Q: What is the target, and where does the binder sit on it?

A: The target is the DNA-binding protein Fis from Shewanella baltica. The binder, a nanobody, is modelled against two helical stretches and the loop between them. All structures and binding effects here are computed, and would take experiments to confirm.

Q: The target sequence is: MFDQTTNTEVHQLTVGKIETANGTIKPQLLRDAVKRAVTNFFAQLDGQEAQEVYEMVLSEVEAPLLDIIMQHTRGNQTRAANMLGINRGTLRKKLKKYGMN

The starting nanobody is: QLQLVETGGGLVKPGGSLRLSCVVSGFTSGTYWMAWVRQAPGKELEWVSTIRVPSGIAYYEDSVRGRFTISTDNAKNTLYLQMSSLKPEDTAVYYCARAEGLLFHLIELMDPWGQGTQVTVSS

Predicted starting complex, target first:
């Protein structure tokens, strides 16, 4: 069975460093940063209704990803779509969604 | 460059109302967040409210919930803060700023900022 131990050999996306509770500085994984951000979001609601959380969180990751990939491919949507692993039609729809067209 | 200009501040008696405006000019596209932040005399900056544009989803600091309403007119690129039931402790310079999504209340992540508009609530 495939498990997380075998996946430790795969590069993980990191987002800088963070100080742990005992003062240790270590790399922060993107997945942990997302969890922390969402946890903080819920902690700050203070009784207010959370709305469109899926789309809100997705857009925080998706928009900068598309921005960087489009810069990297110098605006070539076909190359960008291939690099992202999505079809070009899907990419065009997402670019329109974030005002990047 | 993105520029923000606040207007609508003034002197009002306790229990009164004011509407602040923030005209947004320059490039802004897609989904973004706008906030109101205030600074009372001798105090640190305090987050007031944040709204997601264009959806209109909004969040408020506890002490203003039910009294203040943040809104936008996207056709006019204008952010509003409708303030009601004003109290002397609402006296502050009010700033509009562009905020970060999930971290909608973190002032240190807000950029750019307007120059502010003074609100004074006094008898």
């Amino acid at each position: 069975m495939f498990d997380q131990t075998t996946n430790t050999e795969v590069h993980q996306l990191t987002v800088g460093k963070i100080e742990t509770a005992n003062g240790t500085i270590k790399p922060q994984l993107l997945r942990d940063a997302v969890k922390r951000a969402v946890t903080n979001f819920f902690a700050q609601l203070d009784g207010q209704e959370a709305q469109e959380v899926y789309e809100m969180v997705l857009s925080e990751v998706e928009a900068p990803l598309l921005d960087i990939i489009m810069q990297h491919t110098r605006g070539n949507q076909t190359r960008a779509a291939n690099m992202l692993g999505i079809n070009r039609g899907t990419l065009r729809k997402k670019l329109k969604k974030y005002g990047m067209n | 460059q993105l520029q923000l200009v606040e207007t609508g501040g003034g002197l009002v008696k306790p229990g009164g109302s004011l509407r602040l405006s923030c005209v947004v000019s320059g490039f802004t596209s897609g989904t973004y967040w706008m906030a109101w932040v205030r600074q009372a005399p001798g105090k640190e900056l305090e987050w007031v409210s944040t709204i997601r544009v264009p959806s209109g989803i909004a969040y408020y600091e506890d002490s203003v919930r039910g009294r203040f309403t943040i809104s936008t007119d996207n056709a006019k690129n204008t952010l509003y803060l409708q303030m009601s039931s004003l109290k002397p402790e609402d006296t502050a310079v009010y700033y509009c700023a562009r905020a970060e999504g999930l971290l909608f209340h973190l002032i240190e992540l807000m950029d750019p900022w307007g120059q502010g508009t003074q609100v004074t609530v006094s008898s």

With each chain numbered sequentially, not by an antibody scheme, how do they meet?

A: In the binder's CDR3, Leu102 lies against target Ala37, Phe41, Met56, Val57 and Glu60, and Phe104 against target Phe41. Trp33 of CDR1 rests on target Met56, while CDR2 runs along the target's loop. Each candidate is made from the best design so far, called the parent, and compared with it.

Q: Is the A58L candidate a better binder than the parent?

A: No, it is predicted to be a poorer one. Ala58 in CDR2 only grazes target Gln48, and with leucine there is no reliable model of the complex. The larger side chain may be hard to accommodate.

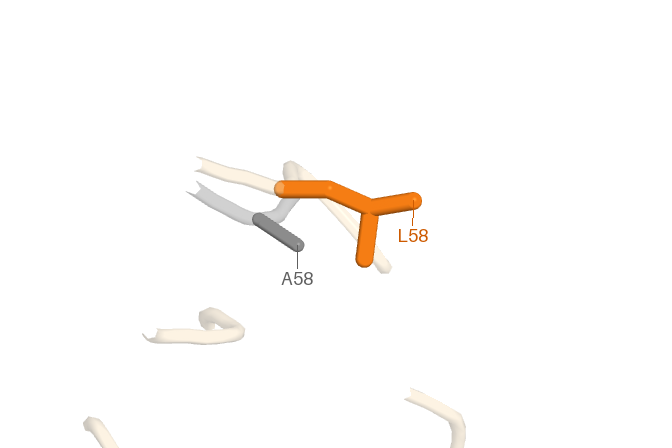
The A58L site has no target residue near enough to draw; close-ups show old side chains in gray, new ones in orange and target residues in blue. These views use one predicted model apiece and draw its polar contacts as dashes; the text goes by what most predictions agree on, which may be fewer bonds.

Q: Does S55I/G56N/I57V/H105F retain, exceed or fall short of the parent's binding?

A: It falls short in the prediction. In the parent's CDR2, Ser55 brushes target Glu52, Gly56 has no steady partner, and Ile57 lies on target Gln51 and Glu52. His105 in CDR3 rests on target Gln44. The candidate cannot be placed with confidence, and no single mutation can be blamed.

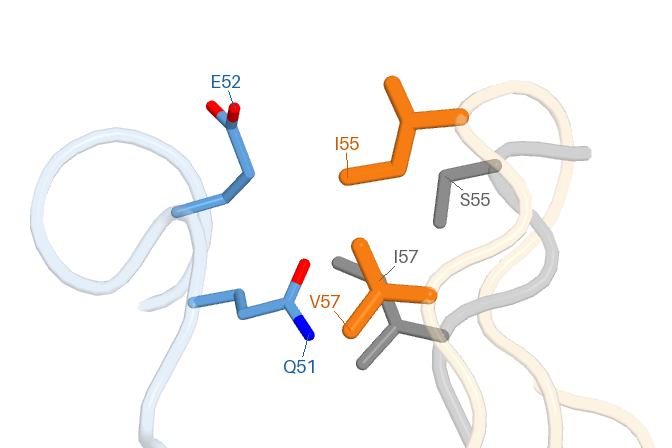
I57V and S55I are shown with target Gln51 and Glu52.

Q: Is binding preserved in R52F/L103S/H105S?

A: Predicted binding is preserved and greatly improved, so this becomes the parent. Arg52 in CDR2 forms a salt bridge with target Glu52 and a hydrogen bond to target Ser59; phenylalanine instead packs against target Glu55 and Met56. In CDR3, Ser105 replaces histidine's packing on target Gln44 with backbone and side-chain hydrogen bonds, and position 103 shifts its light touch from target Asn40 to Gln44. Binder Tyr32 also gains target Lys97 and Tyr98. Covering the nonpolar methionine and pairing with the glutamine's amide plausibly both help, but the mutations share the credit.

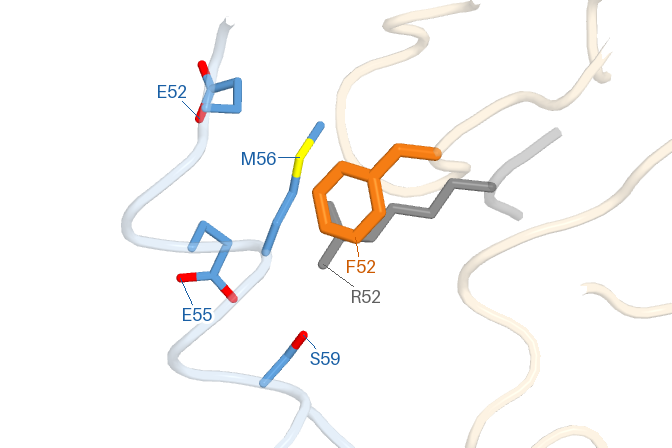
R52F is shown with target Glu52, Glu55, Met56 and Ser59.

Q: Does L102K bind more tightly or more loosely than this parent?

A: Far more loosely, by prediction. Binder Leu102 sits on a hydrophobic patch of target Ala37, Phe41, Met56 and Val57, and with lysine no dependable binding arrangement emerges. Burying a charge there is probably too costly.

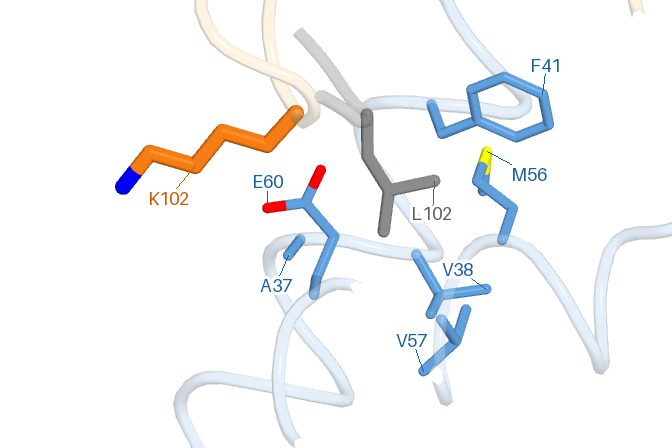
L102K is shown with target Ala37, Val38, Phe41, Met56, Val57 and Glu60.

Q: True or false: S103A strengthens binding.

A: False; predicted binding gets weaker. Serine and alanine at this CDR3 position both just skim target Gln44, so the local contacts do not explain it. Elsewhere, binder Ser29 gains target Asp67, while binder Ser55 loses target Glu52.

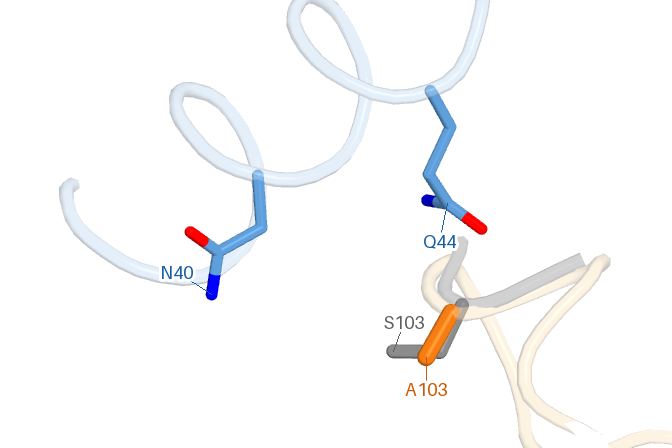
S103A is shown with target Asn40 and Gln44.

Q: Does G30S make a better binder?

A: Yes, it is predicted to be better, and it is carried forward. Neither glycine nor serine at this CDR1 position touches the target steadily, but neighbouring Ser29 now packs against target Tyr98. Serine is less flexible than glycine and may help settle the loop.

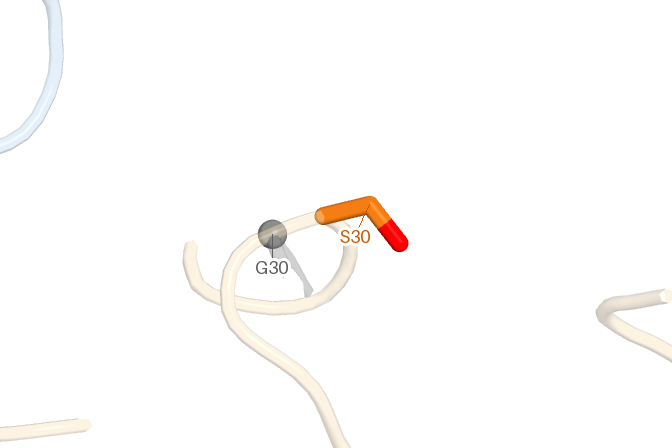
G30S is shown with no target residue close enough to draw.

Q: Does I57S/A58L/Y59V/G101K match, exceed or fall short of the new parent?

A: It is predicted to fall far short. The parent's Tyr59 covers target Phe41, Leu45 and Gln48 and hydrogen-bonds to the target backbone at Glu49 and Gln51. Its Ile57 meets target Gln51, Glu52 and Met56, while its Ala58 and Gly101 make only glancing contact. The candidate has no trustworthy pose. Shrinking two CDR2 contact residues may contribute, though A58L is already unfavorable alone in the starting design.

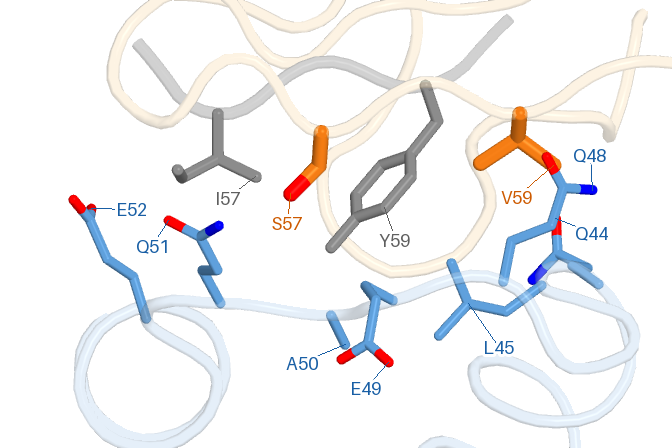
Y59V and I57S are shown with target Gln44, Leu45 and Gln48 through Glu52.

Q: Is binding preserved in F52Y/I57T/S103L/I107V?

A: No, computed binding is reduced. In CDR2, Tyr52 and Thr57 both keep target Met56, but the first loses target Glu55 and the second target Gln51 and Glu52. In CDR3, Leu103 reaches target Asn40, and position 107 has no steady contact either way. Thinner CDR2 packing could matter, but the effects cannot be separated here.

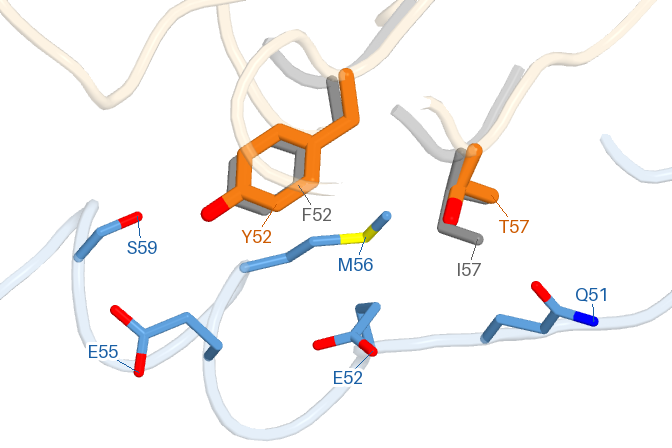
I57T and F52Y are shown with target Gln51, Glu52, Glu55, Met56 and Ser59.

Q: Does I57T/S103L/S105N/L106N hold the target more tightly or more loosely?

A: More loosely, according to the prediction. Binder Thr57 keeps only target Met56, and binder Asn105 keeps the backbone hydrogen bond to target Gln44 but loses the side-chain one. Binder Leu103 meets target Asn40 and His11, and binder Asn106 trades a faint touch on target Gln44 for a hydrogen bond to that histidine. The new contacts near the target's N-terminus apparently do not compensate.

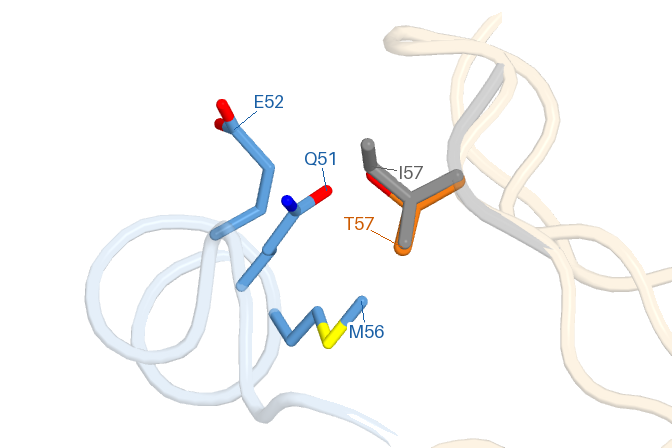
I57T is shown with target Gln51, Glu52 and Met56, the old binder laid onto the new pose.

Q: True or false: T31V/I57T/A99V strengthens binding.

A: False; predicted binding is essentially unchanged, and the parent stays. Positions 31 in CDR1 and 99 in CDR3 have no steady contact before or after. Binder Thr57 again keeps just target Met56, while binder Ser30 takes over from Ser29 at target Tyr98, adding hydrogen bonds. Gains and losses may cancel.

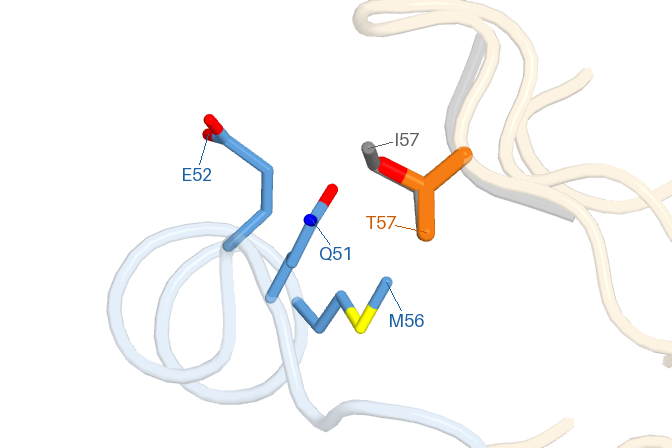
I57T is shown beside target Gln51, Glu52 and Met56.

Q: Is I57T/S105N/I107V a better binder than the parent?

A: No, the prediction is that it is probably poorer. Binder Asn105 leans on target Gln44 without serine's hydrogen bonds, Thr57 retains only target Met56, and Val107, like isoleucine, has no stable partner. Framework Arg65 also loses its hydrogen bond to the backbone of target Asp46. The missing polar contacts could account for a decline.

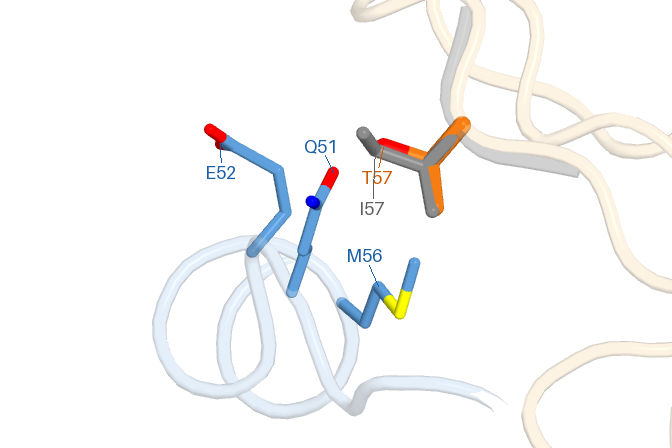
I57T appears with target Gln51, Glu52 and Met56.

Q: Does F104Y retain, exceed or fall short of the parent's binding?

A: Its computed binding falls short. Phe104 in CDR3 packs against target Phe41, Gln44 and Leu45. Tyrosine hydrogen-bonds to the backbone of target Gln44 but loses Leu45, and binder Leu102 comes off target Met56. The added hydroxyl seems to fit poorly at this largely nonpolar spot.

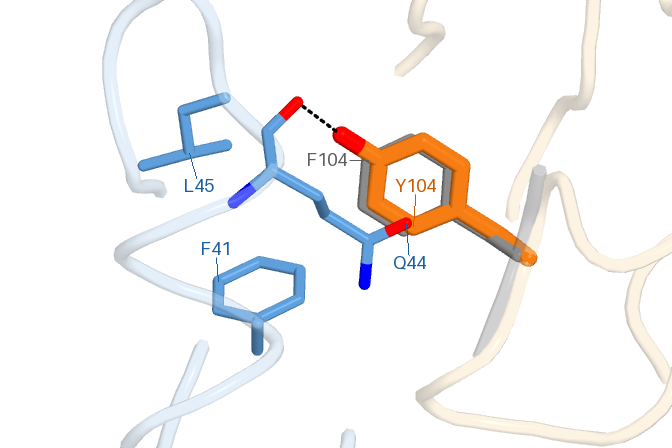
F104Y is shown with target Phe41, Gln44 and Leu45.

Q: Does I57R/Y59F/S103Q preserve binding?

A: No, it is predicted to be sharply reduced. Binder Phe59 keeps the ring packing but, lacking a hydroxyl, loses the hydrogen bonds to the target backbone at Glu49 and Gln51. Binder Arg57 gives up target Gln51 and bonds to the backbone of Glu49, while binder Gln103 bonds to that of target Ala37. The lost hydroxyl is a plausible cause, though it is not isolated.

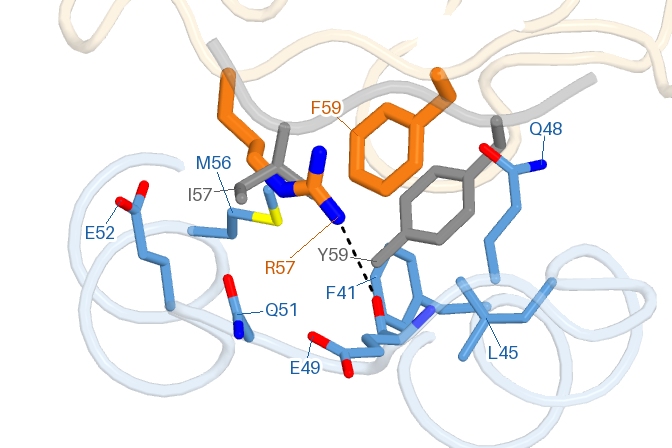
Y59F and I57R are shown with target Phe41, Leu45, Gln48, Glu49, Gln51, Glu52 and Met56.

Q: Is binding tighter or looser with W33E?

A: It is expected to be much looser. Trp33 in CDR1 lies on target Met56 and hydrogen-bonds to target Glu60, and the glutamate candidate finds no convincing placement. It likely suffers both from losing the large ring and from bringing a negative charge toward another.

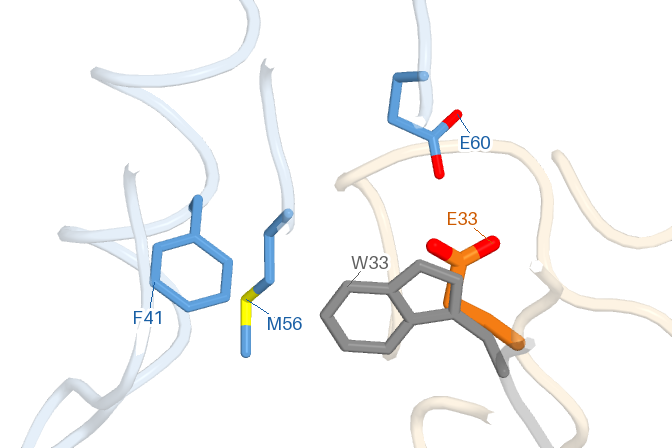
W33E is shown with target Phe41, Met56 and Glu60.

Q: True or false: I57T/S103L/S105N strengthens binding.

A: False; modelled binding weakens. Binder Thr57 loses target Gln51 and Glu52, binder Leu103 only brushes target Asn40 and Gln44, and binder Asn105 lacks serine's side-chain hydrogen bond to that glutamine. Binder Glu100 also comes close to target Glu60, which may add repulsion.

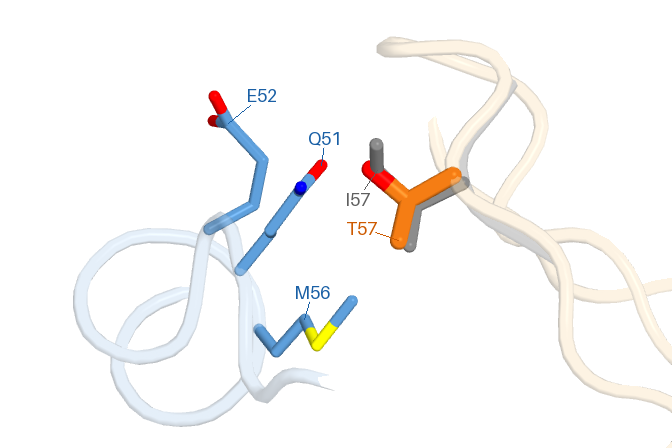
I57T is drawn with target Gln51, Glu52 and Met56.

Q: Does S103L alone give a better binder?

A: No, a poorer one is predicted. Leucine exchanges serine's light touch on target Gln44 for packing on target Asn40, while binder Tyr59 loses its hydrogen bond to target Gln51. Since alanine also fares worse, a small polar residue seems to suit this position. S103L may therefore contribute to the declines of the earlier candidates carrying it.

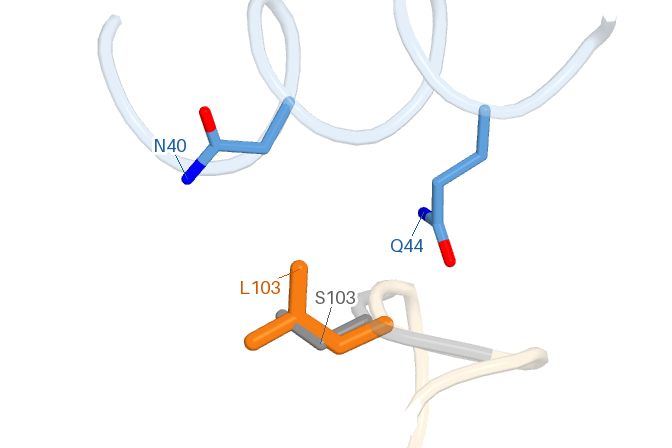
S103L is shown with target Asn40 and Gln44.

Q: Does T31V/W33M/S103G/S105N equal, exceed or fall short of the parent?

A: It falls far short in the prediction. Binder Val31 gains target Ser59 and Tyr98, but Met33 loses tryptophan's hold on target Met56 and Glu60. Binder Gly103 still only grazes target Gln44, and Asn105 makes no hydrogen bond to it. Binder Tyr59 also loses its bonds to the target's loop. The result fits an important role for Trp33, without singling it out.

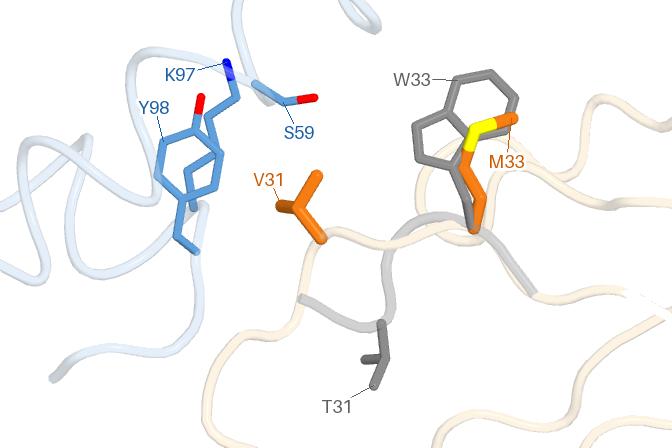
T31V and W33M are shown with target Ser59, Lys97 and Tyr98, the old binder laid onto the new pose.

Q: Is binding preserved in T31V/I57T/A99V/L106S?

A: It is preserved and improved, by prediction, and this becomes the parent. Binder Val31 now packs against target Ser59, Lys97 and Tyr98, Thr57 keeps only target Met56, and Val99 has no steady contact. Ser106 in CDR3 gives up leucine's slight touch on target Gln44. Because T31V/I57T/A99V alone is on par with the same parent, L106S makes the difference in this background. Its effect is presumably indirect, perhaps through how the loops settle.

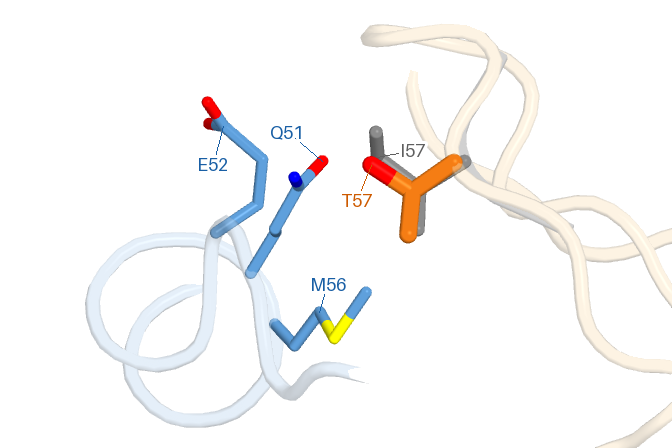
I57T is seen with target Gln51, Glu52 and Met56.

Q: Which design is best overall?

A: That candidate, which is predicted to bind far better than the start, with a confidently modelled interface. It carries G30S/T31V/R52F/I57T/A99V/L103S/H105S/L106S, and its sequence is: QLQLVETGGGLVKPGGSLRLSCVVSGFTSSVYWMAWVRQAPGKELEWVSTIFVPSGTAYYEDSVRGRFTISTDNAKNTLYLQMSSLKPEDTAVYYCARVEGLSFSSIELMDPWGQGTQVTVSS

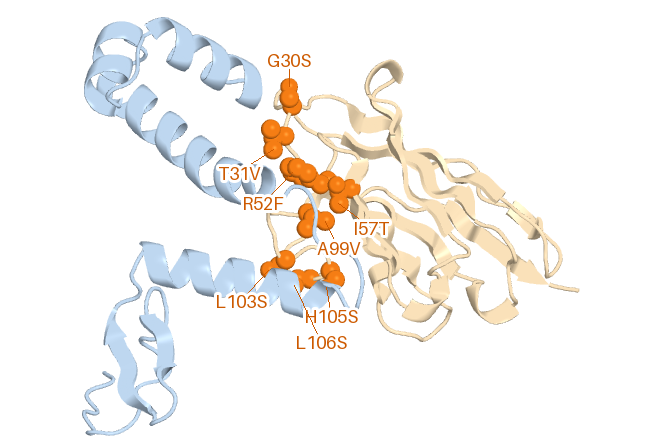
The whole final complex shows the target in pale blue, the binder in pale orange and the side chains that differ from the start as orange spheres.

Q: What does this target want from a binder?

A: The predictions favor nonpolar cover for the target's helices. Binder Trp33, Phe52 and Leu102 gather around target Met56, while binder Tyr59 and Phe104 cover target Phe41 and Leu45. Single mutations support tryptophan over glutamate at 33, leucine over lysine at 102 and phenylalanine over tyrosine at 104; the case for Phe52 and Tyr59 rests on combined mutations.

Around that core, they favor well-placed hydroxyls: binder Tyr59 for the backbone of the target's loop, Ser105 for target Gln44, and Ser103, which in the final model bonds to target Asn40. At the binder's edges, serines at 30 and 106 appear to help indirectly, Val31 can reach target Lys97 and Tyr98, and position 57 tolerates isoleucine or threonine.

They disfavor those charged replacements in the core, leucine at 58, alanine or leucine at 103 and, less certainly, asparagine at 105. Extra peripheral contacts do not appear to make up for disturbing the central packing and hydrogen bonds.